# Shaping an antibody interface against an aminotransferase

The starting design was an antibody Fv that sat across two helices and the neighbouring loops of an Enterobacteriaceae aminotransferase class I/II-fold pyridoxal phosphate-dependent enzyme, possibly just one domain of it. All structures and outcomes here come from prediction, not measurement.

Target sequence: MQQCPLVSAQRDMMSAQLTALGFRVAPSCANFLFFDCGQPAAELAQRLLCDGVIIKPWREKGYEHWIRVSVGNEQDNQQFIRSLKRILAEDAA

Starting design: VH: QVQLVQSGAEVKKPGASVKVSCKVSGYTSSLYNLHWVRQAPGKGLEWMGGFIPLLDLAIYAQKFQGRVTMTEDTSTDTAYMELSSLRSEDTAVYYCATTLITDNRLSGLDPWGRGTLVTVSS VL: QSALTQPPSASGSPGQSVTISCTGTSSDVRIYYDVSWYQQHPGKAPKLMIYEDSKRPSGVPDRFSGSKSGNTASLTVSGLQAEDEADYYCSSQLNFPLLYVFGTGTKVTVL

Backbone model:
């Protein structure tokens, strides 16, 4: 935390939400987050895309479960979280 | 210091419902998830589900889908687990527990409540 | 209700070491996230002994150690003492990140 001169409220909120969903979130001072989604990132990315949510699945060997997501405005960030909640509810059923 | 205080033991008949409470005190952050774990006599631990206050989201183990509801009353910091259509095999100690959070990462369950014995008998 | 597999029992004499394994059995039951270990004495709630594979909460003696390699985690209790006689459970989160899974449990007996 001491490595950043400025902390984005939207980034911090999204990091907390991803953590609460059980994802492992890498530390970030940028306008994006990296997280391990515990499943093939490309498959989750496709499901998010079906909801109109665009994120970047990582394709390098050893990182196939990692996603980069940009921290946008509140509305875009909320749409991302809503889509994740919907997908998790589908998979839990 | 976080403490979890659970409601007292209950005796229920088959087909009834039970609602167990878990009051969270001493918490200095709104960032916690609360989970429910049960243990039948002489058996192991069984995760039932959890409630995520930050997201207003409940997630249930498949076995309990349709029979369990997990909620929180934020005005009293009290979580509830309601299990319906009770059967004798639902006799168990029901625990609430919170997630340990370190460096923006969920970890194990700590602390745990003392447990609530629910006995289902005719 | 997929479980992580543990041996049903383990035993040792005071001062010895006991190691308990915890293994996922298939691609659907794998240890994707951090492994935790819990100690439970009869009639008591579980107590967290190890989190994030190998870390100890404050107040847990360093004779409890955890490790993970591949799809298997291990808890080692060294310098075995009478109070270590208890049931031990591992847990992890599956590839559905809010889904906790517990191991089958291991009864440790101190001879």
């Amino acid at each position: 935390m001491q490595q950043c001169p400025l902390v984005s409220a939207q980034r911090d909120m999204m990091s907390a939400q991803l953590t609460a969903l059980g994802f492992r979130v890498a530390p970030s001072c940028a306008n994006f987050l990296f997280f391990d989604c515990g499943q093939p990132a490309a498959e989750l990315a496709q499901r998010l895309l079906c909801d109109g949510v665009i994120i970047k699945p990582w394709r390098e060997k050893g990182y196939e479960h990692w996603i980069r997501v940009s921290v946008g405005n509140e509305q875009d960030n909320q749409q991302f979280i809503r889509s994740l909640k919907r997908i998790l509810a589908e998979d839990a059923a | 210091q976080v403490q979890l205080v659970q409601s007292g033991a209950e005796v229920k008949k088959p087909g009834a419902s039970v609602k167990v409470s878990c009051k969270v005190s001493g918490y200095t952050s709104s960032l916690y998830n609360l989970h429910w774990v049960r243990q039948a006599p002489g058996k192991g631990l069984e995760w039932m589900g959890g409630f995520i206050p930050l997201l207003d989201l409940a997630i249930y183990a498949q076995k309990f889908q349709g029979r369990v509801t997990m909620t929180e009353d934020t005005s009293t910091d009290t979580a509830y687990m309601e299990l319906s259509s009770l059967r004798s095999e639902d006799t168990a100690v029901y625990y609430c527990a919170t997630t340990l959070i370190t460096d923006n990462r969920l970890s194990g369950l700590d602390p745990w409540g003392r447990g609530t014995l629910v006995t289902v008998s005719s | 209700q997929s479980a992580l597999t543990q041996p049903p029992s383990a035993s040792g004499s005071p001062g010895q070491s006991v190691t308990i394994s915890c293994t996922g059995t298939s691609s659907d039951v794998r240890i994707y996230y951090d492994v935790s270990w819990y100690q439970q004495h009869p009639g008591k709630a579980p107590k967290l002994m190890i989190y994030e594979d190998s870390k100890r909460p404050s107040g847990v003696p360093d004779r409890f150690s955890g490790s993970k390699s591949g799809n298997t985690a291990s808890l080692t209790v060294s310098g075995l003492q009478a109070e270590d006689e208890a049931d031990y459970y591992c847990s992890s989160q599956l590839n559905f990140p809010l889904l906790y899974v517990f191991g089958t449990g291991t009864k440790v007996t101190v001879l």

Residues are numbered sequentially along each chain. Heavy-chain CDR-H2 laid Ile52, Leu54, Leu55 and Leu57 against a helical patch formed by target Ala16, Gln17, Ala20, Leu21 and Lys85. The light chain reached the target's loops around Gly22 and Gly38. Each mutant was compared with the parent sequence, the best design up to that point.

## The helical patch and its rim

Heavy-chain Leu55Lys + light-chain Pro97Tyr came out far behind in the prediction. Leu55 had rested on target Gln17, Leu21 and Lys85, and Pro97 on target Gly22 and Phe23. The mutant could not be placed reliably, perhaps because of charge repulsion near Lys85 or crowding by the tyrosine.

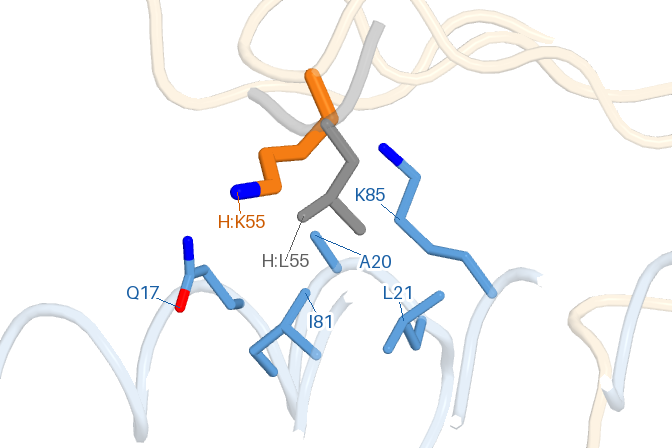
Heavy-chain Leu55Lys overlaid on the parent's pose near target Gln17, Leu21 and Lys85, with the old side chain gray, the new orange and the target blue. In every panel, a dashed line is a polar contact in that particular model; the text counts only contacts that most of the models share.

Heavy-chain Leu54Arg + light-chain Tyr32Phe underperformed in silico. Arginine kept leucine's contacts with target Ala16 and Ala20 but lost Gln17. Phenylalanine left target Gly38, while light-chain Tyr33 moved its hydrogen bond from that glycine to target Asp36. Either mutation could have been responsible.

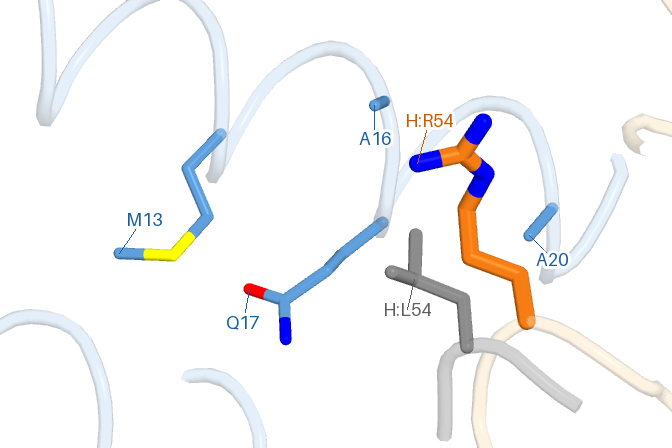
Heavy-chain Leu54Arg beside target Ala16, Gln17 and Ala20.

With heavy-chain Leu31Tyr + light-chain Phe96Leu, computed binding went up. Tyrosine settled against target Ala16, which leucine had only grazed, while position 96 released target Asp91. Heavy-chain Ile52, Ile59 and Ile101 also gained nonpolar contacts. Fuller coverage of the helices may have outweighed lost loop contacts, and both mutations were carried forward.

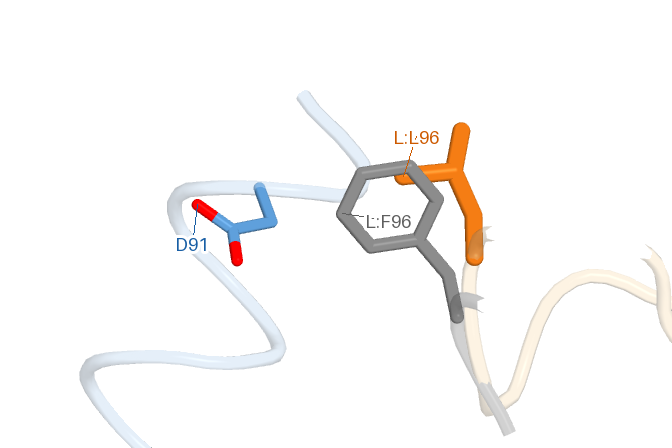
Light-chain Phe96Leu beside target Asp91.

Heavy-chain Leu57Phe was predicted to be beneficial. Leucine had touched only target Lys85, whereas the ring also reached Leu21 and Ala89, taking over the latter from heavy-chain Ile59. The larger hydrophobic surface probably bridged the helices better. Phe57 joined the parent sequence.

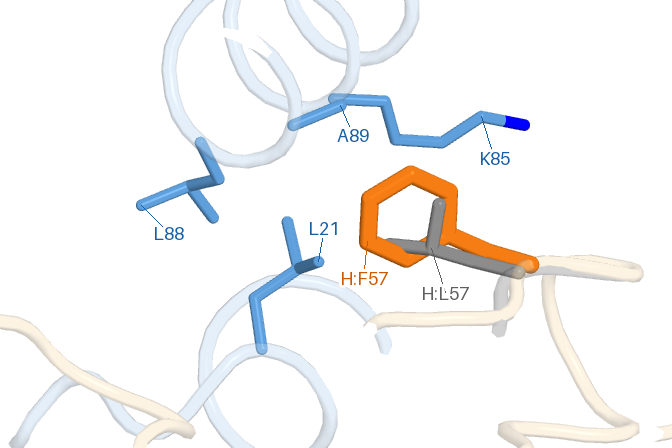
Heavy-chain Leu57Phe among target Leu21, Lys85, Leu88 and Ala89.

Heavy-chain Ile52Trp sent computed binding sharply down. Tryptophan hydrogen-bonded to the backbone of target Ala20 but gave up isoleucine's packing against Ala20 and Leu21. A close nonpolar fit was apparently worth more than the added bond.

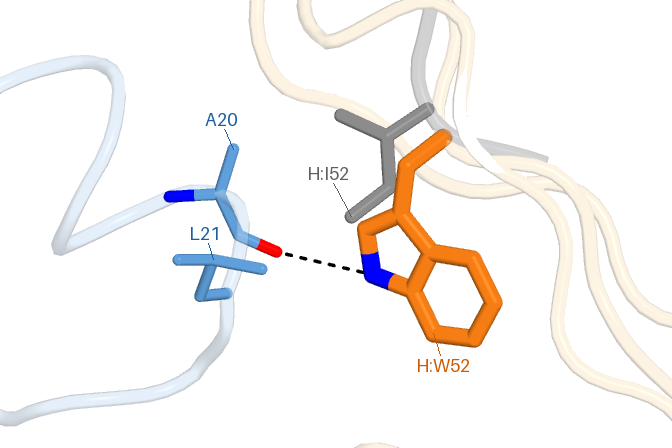
Heavy-chain Ile52Trp beside target Ala20 and Leu21.

Heavy-chain Asn33Ile + Leu55Arg was predicted to be strongly deleterious, and no dependable complex emerged. Isoleucine could not supply asparagine's hydrogen bond to the target Ala20 backbone, and arginine put a positive charge where leucine had met target Leu21 and Lys85. Either was a plausible cause.

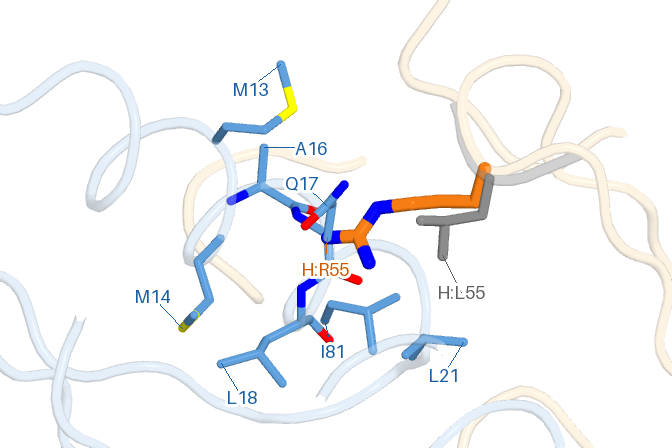
Heavy-chain Leu55Arg overlaid on the parent's pose near target Gln17, Leu21 and Ile81.

## Between the target's loops and helices

Light-chain Tyr33Arg came out behind in the prediction. Tyrosine had lain against target Gly38, while arginine merely brushed Asp36. A flat ring may suit the exposed backbone of a glycine better than a flexible, charged chain does.

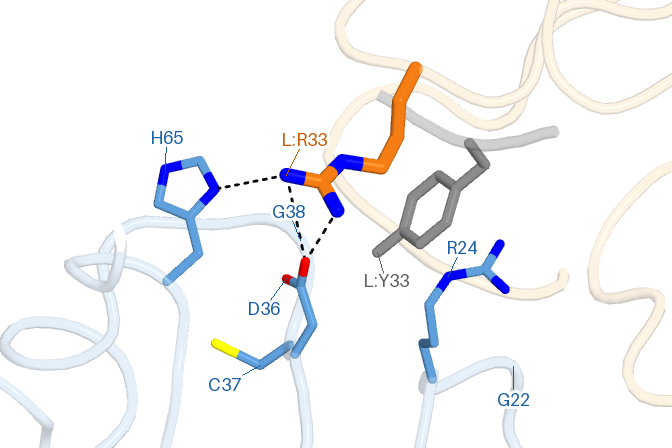
Light-chain Tyr33Arg near target Arg24, Asp36 and Gly38.

Heavy-chain Asn33Tyr + Phe57Glu underperformed badly in silico, leaving the binding geometry uncertain. The pair replaced the small hydrogen-bond partner of target Ala20 with a bulky ring, and the ring covering target Leu21, Lys85 and Ala89 with a carboxylate. Any attraction to Lys85 was evidently insufficient to rescue it.

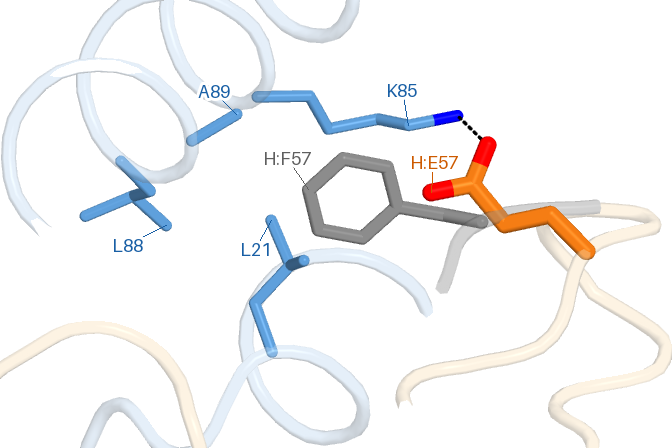
Heavy-chain Phe57Glu near target Leu21, Lys85 and Ala89.

Heavy-chain Leu106Val was predicted to be neutral and was not retained. Both side chains leaned on target Thr19, suggesting that the shorter one was enough.

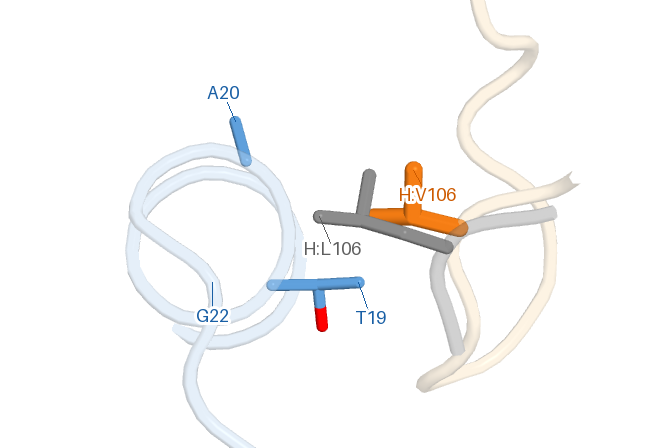
Heavy-chain Leu106Val beside target Thr19, Ala20 and Gly22.

Computed binding went down with light-chain Asp34Tyr. A salt bridge to target Arg24 became a hydrogen bond, and heavy-chain Asn104 lost its hold on target Ser15 and Val25. The arginine probably favored an oppositely charged partner over a neutral one.

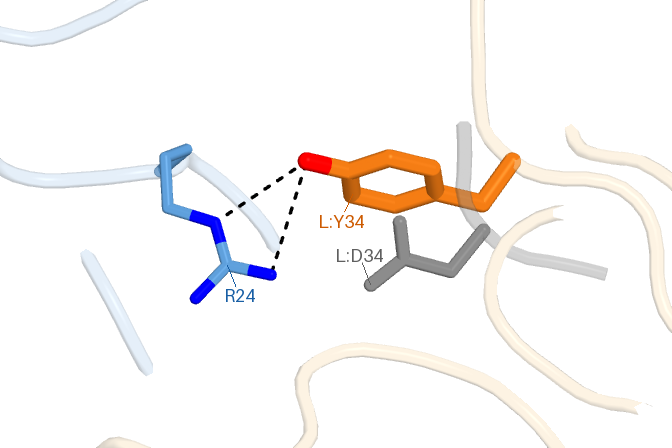
Light-chain Asp34Tyr beside target Arg24.

## CDR-H2 across the two helices

Heavy-chain Leu54Thr + Phe57Leu fell far behind in the prediction. Threonine lost target Ala16 and Gln17 and scarcely reached Ala20, while position 57 kept only target Lys85. Undoing the earlier phenylalanine gain likely contributed, though threonine's share was unresolved.

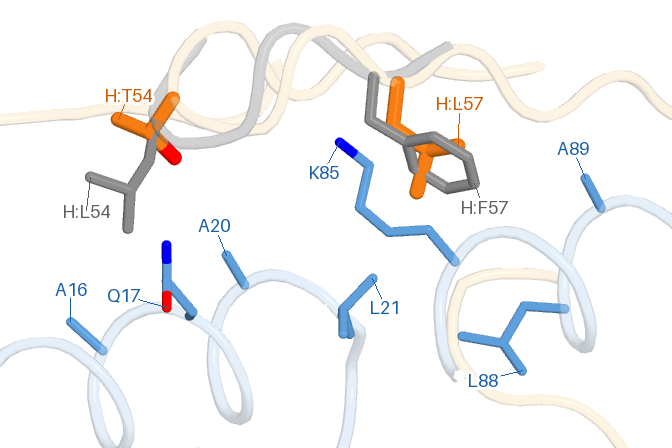
Heavy-chain Leu54Thr + Phe57Leu near target Ala16, Gln17, Leu21 and Lys85.

Heavy-chain Leu54Tyr + light-chain Leu98Asn was predicted to be deleterious. Tyrosine kept target Ala16 and Gln17 and added Ala20. Asparagine exchanged packing against target Leu21 for hydrogen bonds to the Ala20 and Leu21 backbone. These contacts did not readily explain the result, although stripping water from a polar amide can cost more than its new bonds repay.

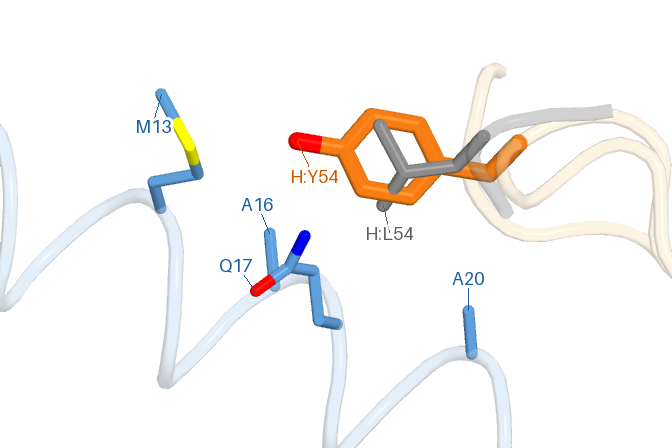
Heavy-chain Leu54Tyr beside target Met13, Ala16, Gln17 and Ala20.

For heavy-chain Leu54Ala + light-chain Tyr32Thr, computed binding dropped steeply. In the parent sequence, Leu54 had met target Ala16 and Gln17, and Tyr32 had met target His65. Neither replacement held a stable contact, presumably for lack of reach.

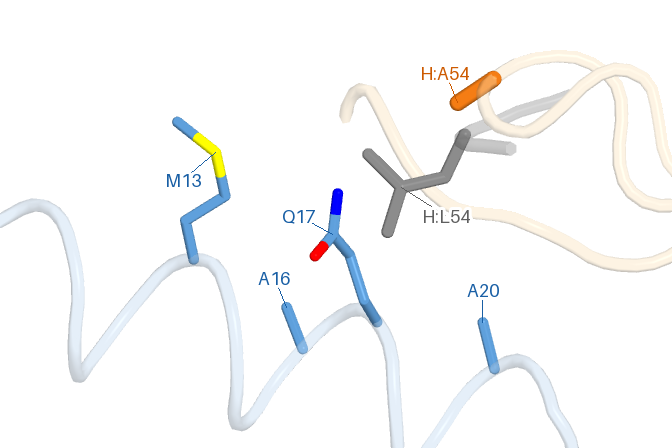
Heavy-chain Leu54Ala beside target Met13, Ala16, Gln17 and Ala20.

Heavy-chain Ile52Tyr + Ile59Val underperformed by a wide margin in silico. Tyrosine kept target Leu21 but lost Ala20. Valine only skimmed target Ala92, where isoleucine had engaged both Leu88 and Ala92. This fitted the idea that large rings sit poorly at position 52, but the shortening at 59 may also have mattered.

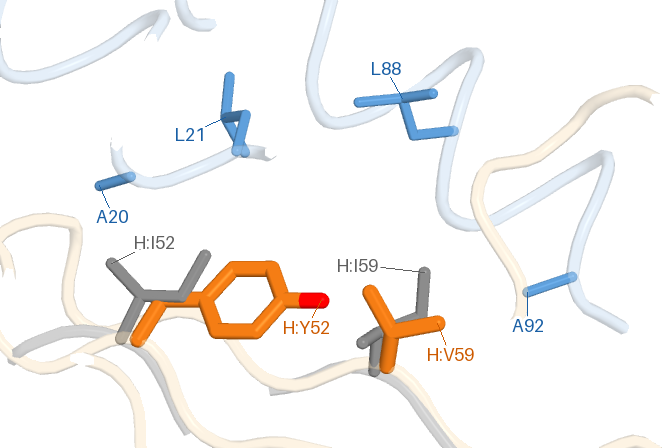
Heavy-chain Ile52Tyr + Ile59Val near target Ala20, Leu21, Leu88 and Ala92.

## The CDR3 loops

Heavy-chain Asn104Gly + light-chain Leu96Ser came out ahead in the prediction. Asparagine had hydrogen-bonded to target Ser15 and touched Val25, whereas glycine bonded to Val25 backbone to backbone. Serine gave up the target Asp91 contact that leucine made in this parent, and light-chain Leu98 gained target Leu88. Glycine's flexibility may have helped, but the same backbone bond had appeared in the Leu54Thr and Leu54Ala pairs, so it was no guarantee of improvement. Both mutations entered the parent sequence.

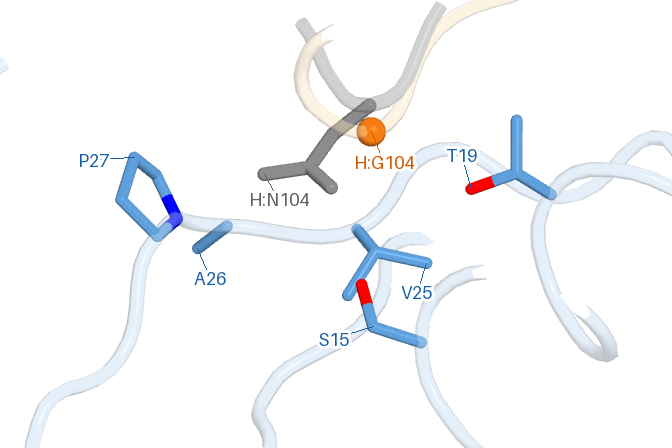
Heavy-chain Asn104Gly near target Ser15, Thr19 and Val25.

## The CDR-H2 and CDR-L1 surfaces

Heavy-chain Ile52Leu + Ile59Met lowered computed binding. Leucine preserved the contacts with target Ala20 and Leu21, but methionine lost target Leu88 and Ala92. That pointed toward position 59, although the pair could not prove it.

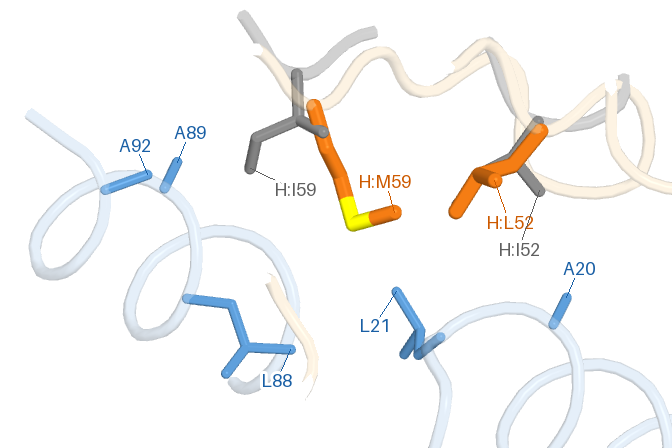
Heavy-chain Ile52Leu + Ile59Met near target Ala20, Leu21, Leu88 and Ala92.

Heavy-chain Phe57His + light-chain Tyr33Phe was predicted to be highly deleterious. The more polar histidine kept target Lys85 but lost Leu21. In this parent, Tyr33 had spread over target Phe23, Arg24 and Asp36 through Gly38, hydrogen-bonding to the Asp36 backbone. Phenylalanine retained only Gly38, suggesting that the hydroxyl had anchored the ring.

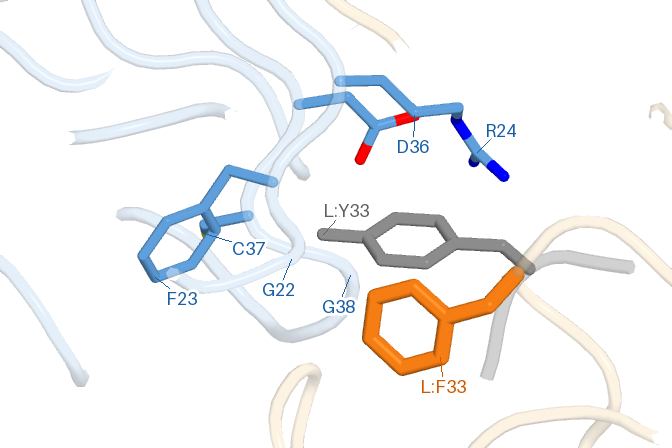
Light-chain Tyr33Phe among target Phe23, Arg24, Asp36, Cys37 and Gly38.

## The whole interface

The best design carried heavy-chain Leu31Tyr + Leu57Phe + Asn104Gly and light-chain Phe96Ser, reached by way of leucine. It far outperformed the starting design in silico, and its interface was modelled with confidence.

Final design: VH: QVQLVQSGAEVKKPGASVKVSCKVSGYTSSYYNLHWVRQAPGKGLEWMGGFIPLLDFAIYAQKFQGRVTMTEDTSTDTAYMELSSLRSEDTAVYYCATTLITDGRLSGLDPWGRGTLVTVSS VL: QSALTQPPSASGSPGQSVTISCTGTSSDVRIYYDVSWYQQHPGKAPKLMIYEDSKRPSGVPDRFSGSKSGNTASLTVSGLQAEDEADYYCSSQLNSPLLYVFGTGTKVTVL

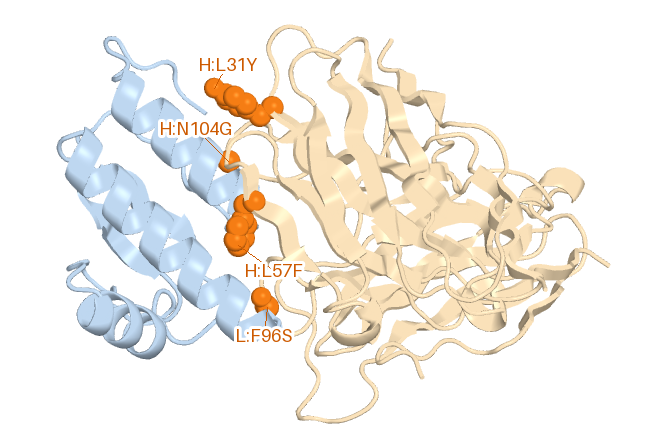
The final complex, with the target pale blue, the binder pale orange and side chains that differ from the start as orange spheres.

The predictions favored a fitted hydrophobic surface over the target's helices. On the heavy chain, that meant an aromatic Phe57 across target Leu21 and Lys85, a compact Ile52 against target Ala20 and Leu21, and, on evidence from paired mutations, aliphatic Leu54, Leu55 and Ile59 and a hydrogen-bonding Asn33. On the light chain, they favored an acidic Asp34 facing target Arg24, Tyr33 along target Asp36 through Gly38, and probably a nonpolar Leu98. Heavy-chain Tyr31 and Gly104 and a smaller light-chain residue 96 were favored only as members of pairs.

The changes to avoid, by the same predictions, were large rings at heavy-chain 52, charges at heavy-chain 54, 55 or 57, shorter side chains at heavy-chain 54 or 59, and removal of the acidic partner of target Arg24. Extra hydrogen bonds did not reliably compensate for lost nonpolar packing.